# Mutating a minibinder against clostridial thioredoxin

The target is thioredoxin from Clostridia.

Target sequence: MTPVTITKENFAELVERAEKPVLVDFWAPWCVYCRRIGPAVDQIAQQYDGQLVVGKVNIDEQPELEERFQVDTIPTLLLFRNGQAGEPLIAPGSKAQIVDWAGL

Starting binder sequence: ETMVEGFKRRLRRVLKRVLENGGRPTKQDLEILDLLKDQGEQAPLSDEDKDEFKEEYNRIRGIVDELDAAN

This is the structural model for those sequences.
């Protein structure tokens, strides 16, 4: 599974009403650290397929989502369970850090 | 909203959070400000917008640093 694109229009369906946890990566195309961690996020989407959904929010395109979840900087990951976000992971440096933080 | 306005809004949100925490920035607040500075340098802003961002960053960081030093 590859990460899905999350927008303000599909957030309720893809995240709020999701039956599985949703790992959301807030990013932007110009962000160097976002590009560095992108492959790790992609690997997690493949490795944990069936256990969680991985999605991405482009903050340049989705200011309403960025503001709603108070995403001050990127990359920031949020893990949603039953439509509720837990503590953010700010600027992770490795797949292992993300896996550990997410309790996978 | 323009890209530079988004950066300024995020900077102001950090300051608001610090003020609501009795003027005490957390380590994460300070890390976020460092990251926002770097991101304003990475983003495809015009020279004018970069100057505008740098000015707002310096203003807010100055306030946060003064509050931090007072503790």

All structures and binding effects here are computed predictions, not measurements.

## 1. F7Y and R13N

The starting binder is the first baseline, the design to beat. Its first helix receives F to Y at position 7 and R to N at position 13. F7 rests against target W30, while R13 forms salt bridges with target E66 and D72, lies against Q70 and hydrogen-bonds to the V71 backbone.

The predicted grip on the target loosens greatly, and no reliable binding pose emerges. Losing the charge at 13 is a plausible cause, but the two mutations cannot be separated.

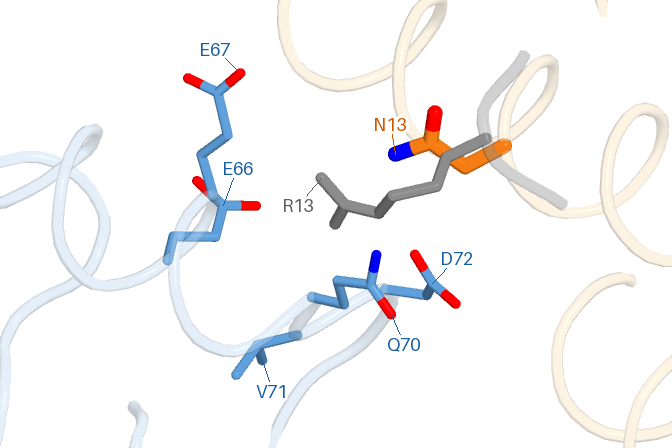
R13N beside target E66, Q70, V71 and D72, with the old side chain gray, the new one orange and target residues blue. The close-ups each come from a single predicted structure, whose polar contacts are dashed; only those that persist from model to model count as bonds in the text.

## 2. R9E and R10A

This mutant has R to E at position 9 and R to A at position 10. Both arginines pair with target E66, and R10 also lies against E66 and D72.

This form is predicted to grip far less tightly. Binder E9 finds no steady partner, A10 touches only D72, and R13 loses its hold on E66, Q70 and V71. Trading two positive charges for a negative one probably suits this acidic patch poorly.

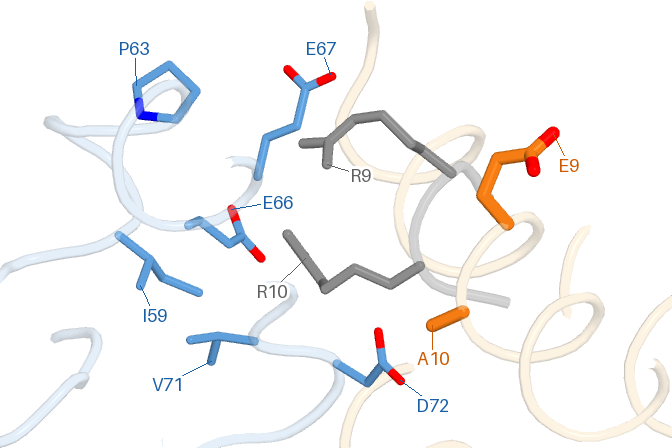
R9E and R10A near target E66, E67 and D72.

## 3. R13H and Q39K

Here R to H at position 13 joins Q to K at position 39. R13 bridges target E66 and D72. Q39, in the second helix, nestles against target W30, T73 and I74, hydrogen-bonding to T73 and the I74 backbone.

Binding is expected to fall far below the baseline, with no dependable pose. Histidine is short and mostly uncharged, and lysine cannot accept hydrogen bonds as glutamine can, so either could be responsible.

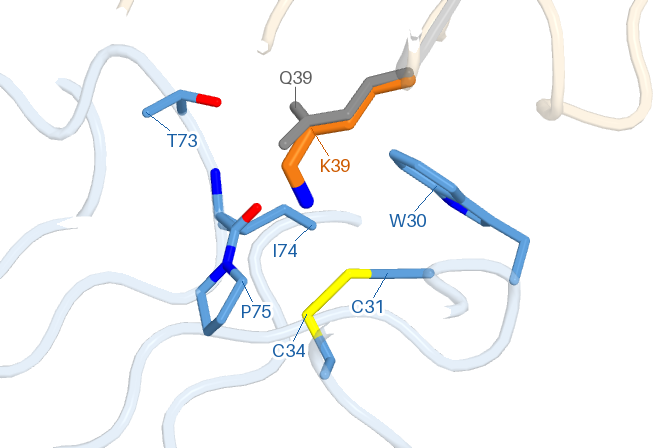
Q39K overlaid on the baseline pose, near target W30, T73 and I74.

## 4. L36M and N71Q

The mutations are L to M at position 36, in the second helix, and N to Q at position 71, the binder's tip. L36 only grazes target D72 and T73, and N71 has no steady partner.

The predicted verdict on binding is favorable, and both mutations enter the baseline. M36 still only grazes those residues and Q71 stays free, so the contacts neither explain the gain nor assign the credit.

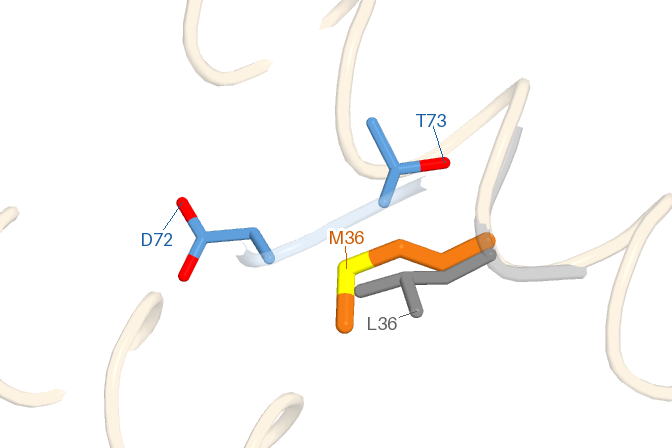
L36M beside target D72 and T73.

## 5. R13Q

R to Q at position 13 replaces the side chain linking target E66, Q70, V71 and D72.

The modelled grip loosens sharply. Q13 merely brushes D72, and although binder R10 gains a hydrogen bond to the D72 backbone, I32, L35 and Q42 each give up some packing. Polarity without charge is apparently insufficient here.

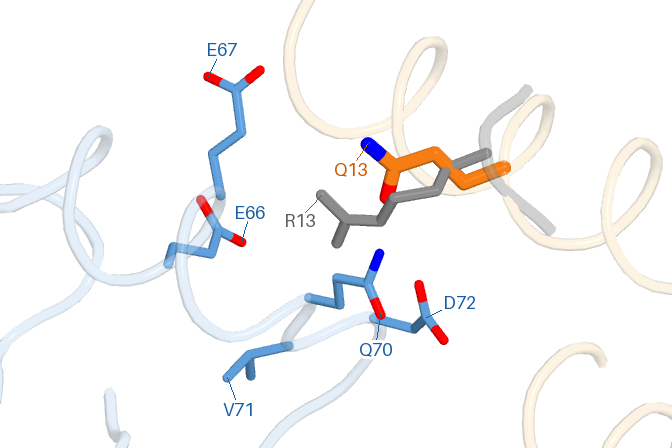
R13Q near target E66, Q70, V71 and D72.

## 6. R10V

R to V at position 10 changes a residue that lies along target E66 and D72 and pairs with the charge of E66.

The valine form is predicted to hold much less tightly and has no trustworthy pose. Short, branched and uncharged, valine probably cannot supply either the reach or the salt bridge.

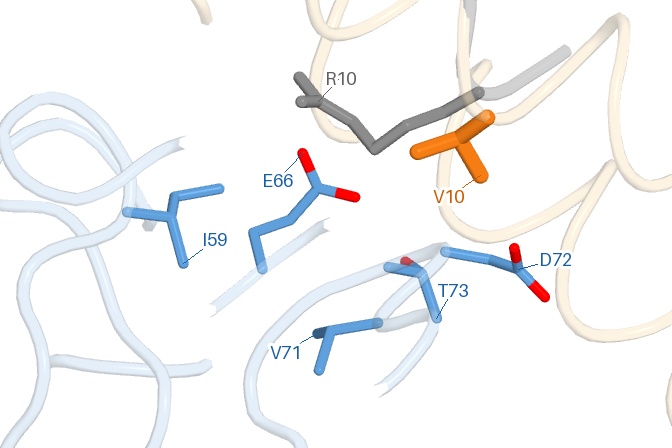
R10V overlaid on the baseline pose, near target E66 and D72.

## 7. D38Q

D to Q at position 38 alters a second-helix residue that hydrogen-bonds to target Y33.

Binding is expected to stay about level, so the baseline keeps D38. Q38 makes the same hydrogen bond, though binder Q42 slips off target W30. A polar partner for the tyrosine seems to suffice, charged or not.

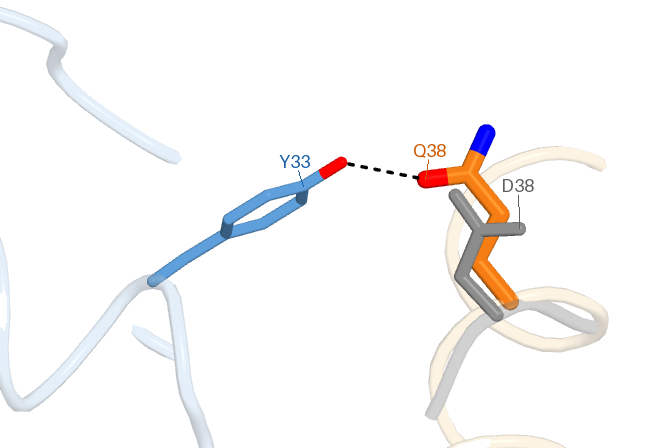
D38Q beside target Y33.

## 8. F7W

F to W at position 7 enlarges the aromatic ring resting on target W30.

The computed verdict is unfavorable. W7 still meets W30, but binder Q39 loses its packing against T73. The larger ring may disturb the nearby fit while gaining no new partner.

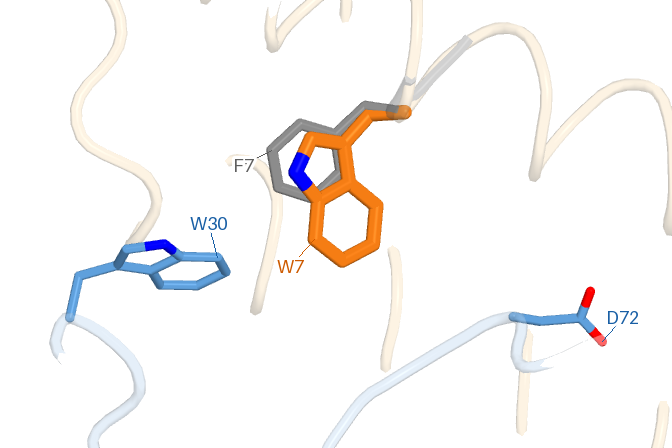
F7W near target W30 and D72.

## 9. E1I and R10Y

This mutant combines E to I at position 1 with R to Y at position 10. E1 just brushes target P63, while R10 pairs with E66 and lies against D72.

The predicted grip loosens markedly, and the binder shifts position. I1 meets target D60, and Y10 touches W30, I59, D72, T73 and I74, with a hydrogen bond to E66 replacing the salt bridge. Binder R13, V14 and L35 lose packing. The new contacts apparently fail to repay the lost charge and altered fit, though neither mutation is isolated.

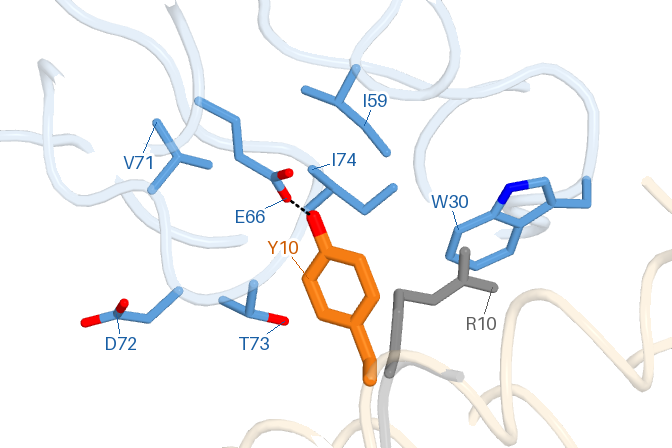
R10Y with the old binder overlaid on the new pose, near target W30, I59, E66 and D72.

## 10. R10K and Q39R

R to K at position 10 accompanies Q to R at position 39. R10 pairs with target E66, and Q39 hydrogen-bonds to T73 and the I74 backbone.

This form is predicted to grip much less tightly. K10 keeps the arginine's contacts. R39 retains the I74 bond but loses T73 and extends to C31 and Y33, while binder R9 and R13 switch from E66 to E67. Arginine may be too long for position 39, but K10 could share the blame.

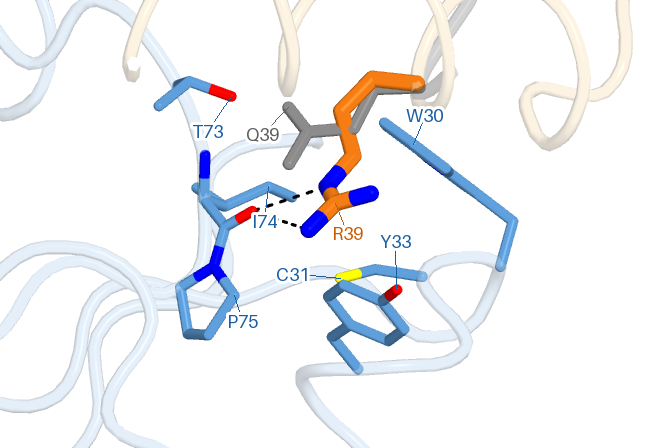
Q39R near target W30, C31, Y33, T73 and I74.

## 11. R13K

R to K at position 13 keeps the positive charge on the residue that engages target E66, Q70, V71 and D72.

Binding is expected to drop steeply from the baseline. K13 retains only the D72 salt bridge, and binder M36 settles against D72. Charge alone seems insufficient: arginine's broad guanidinium group can serve several partners at once, which lysine's amine does less well.

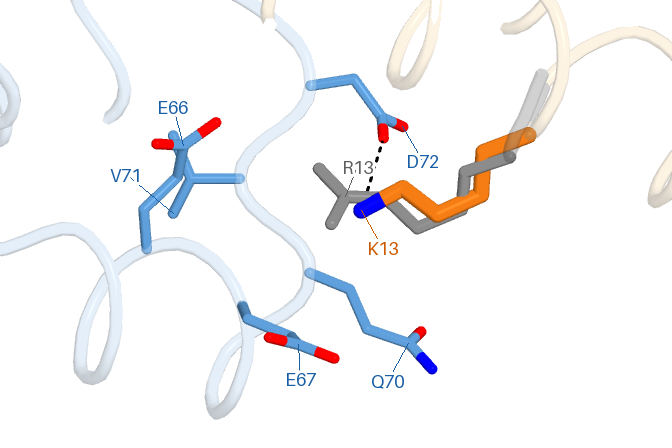
R13K near target E66, Q70, V71 and D72.

## 12. Q39N

Q to N at position 39 shortens the amide side chain that sits against target W30, T73 and I74.

The predicted verdict is favorable, and N39 joins the baseline. It gives up packing on T73 and I74 but keeps its hydrogen bonds to them and its W30 contact. Binder M36 now rests on D72, and D38 on Y33. The shorter amide may let the second helix sit more snugly.

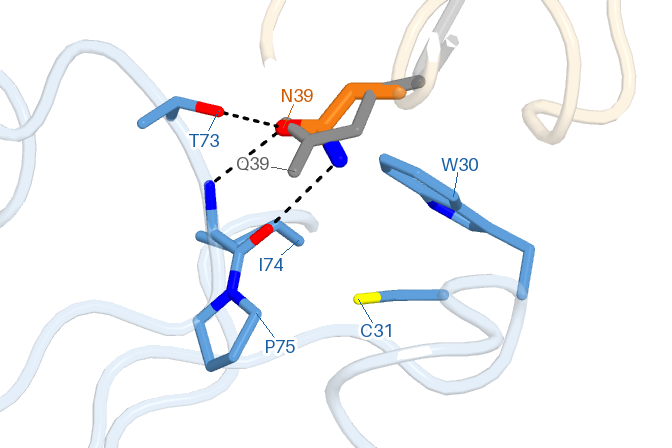
Q39N near target W30, T73 and I74.

## 13. K50R

K to R at position 50 changes a third-helix residue with no steady target contact.

The modelled grip neither tightens nor loosens appreciably, and K50 stays. R50 also has no steady partner, as expected for a conservative swap away from the interface.

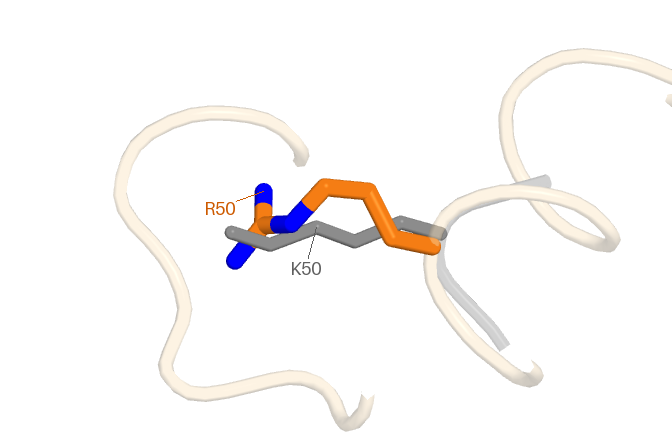
K50R, with no target residue close enough to draw.

## 14. M36N

M to N at position 36 replaces the side chain now resting on target D72.

The asparagine form is predicted to grip far less tightly, with no credible pose. Leucine and methionine both offer a nonpolar surface here, and a short polar residue may fail to support the interface or the binder's own helix packing.

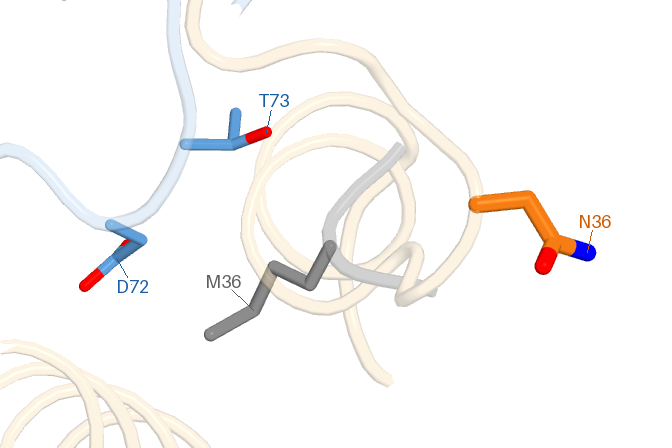
M36N overlaid on the baseline pose, near target D72 and T73.

## 15. I32F and P44E

The mutations are I to F at position 32 and P to E at position 44. I32, in the second helix, fits against target D72 and T73, while P44, in the following loop, rests on W30.

Binding is expected to decrease greatly, and no reliable pose is found. Phenylalanine may crowd the target, or glutamate may spoil the loop's shape and nonpolar contact. This mutant cannot tell us which.

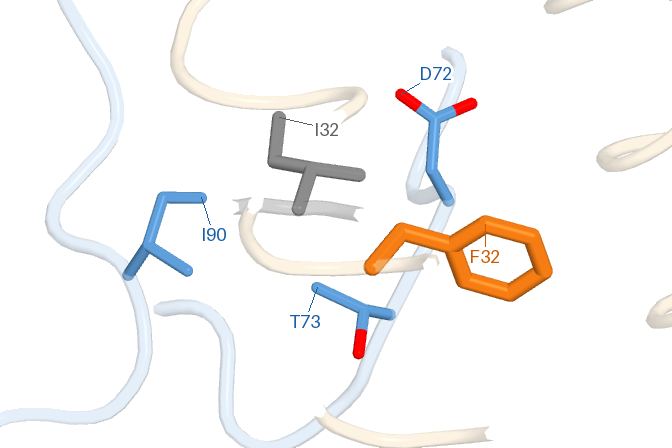
I32F overlaid on the baseline pose, near target D72, T73 and I90.

## 16. R13G and A43R

R to G at position 13 comes with A to R at position 43. R13 bridges target E66 and D72, and the loop residue A43 touches W30.

The computed verdict is strongly unfavorable. The binder shifts, G13 has no steady contact, and R43 stays on W30. Binder L35 and M36 gain packing, but F7, R9 and V14 lose their partners. Removing R13 could account for this, given its other substitutions, so the effect of R43 is unknown.

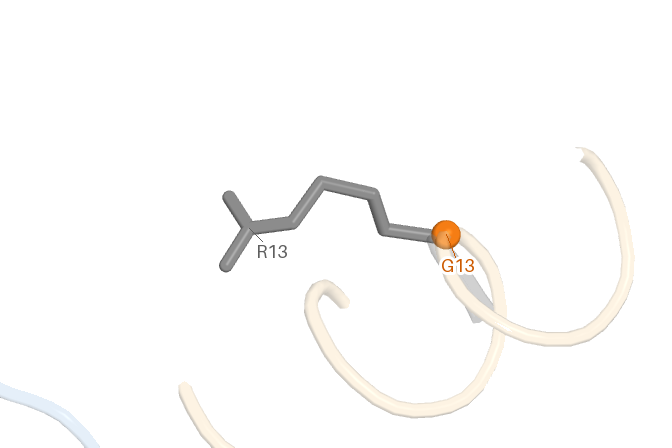
R13G with the old binder overlaid on the new pose and no target residue close enough to draw.

## 17. R9L

R to L at position 9 replaces an arginine paired with target E66.

The predicted grip loosens. L9 has no steady target contact, although binder Q28 picks up I90. The lost salt bridge is the likely cost, consistent with the earlier mutant carrying E9.

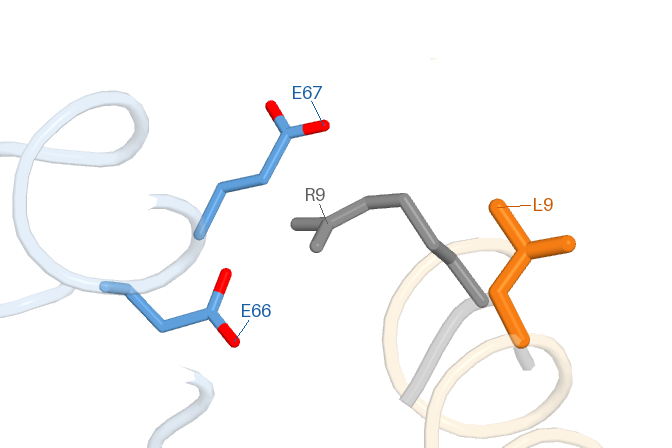
R9L near target E66 and E67.

## The best design

The best design comes from mutant 12 and carries L36M, Q39N and N71Q. It is predicted to bind far better than the starting binder, with a confidently modelled interface.

Final binder sequence: ETMVEGFKRRLRRVLKRVLENGGRPTKQDLEILDLMKDNGEQAPLSDEDKDEFKEEYNRIRGIVDELDAAQ

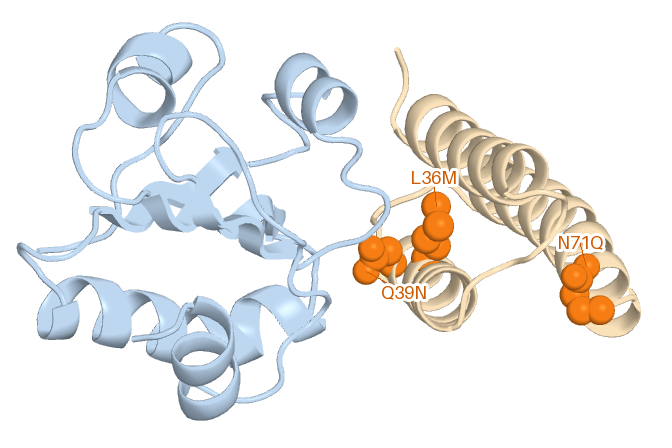
The final complex, with the target pale blue, the binder pale orange and side chains that differ from the start as orange spheres.

## What this target wants

The predictions favor arginines along the binder's first helix, facing acidic target E66 and D72. R13 has the strongest support, since even lysine falls well short. R10 and R9 also matter, while R17 pairs with D72 but is untested.

In the second helix, they favor a short amide at 39, bonding to target T73 and the I74 backbone, and a nonpolar residue such as methionine at 36. Either aspartate or glutamine at 38 serves target Y33. Binder V14, I32 and L35 add nonpolar packing, Q42 bonds to the target's V32 backbone, and F7, A43 and P44 gather around target W30. Of these, only position 7 is tested alone, and it prefers phenylalanine to tryptophan.

The predictions argue against removing the arginines at 9, 10 or 13, placing a short polar residue at 36, or enlarging the ring at 7. Long basic residues at 39 and extra bulk at 32 also look risky, though they appear only in double mutants.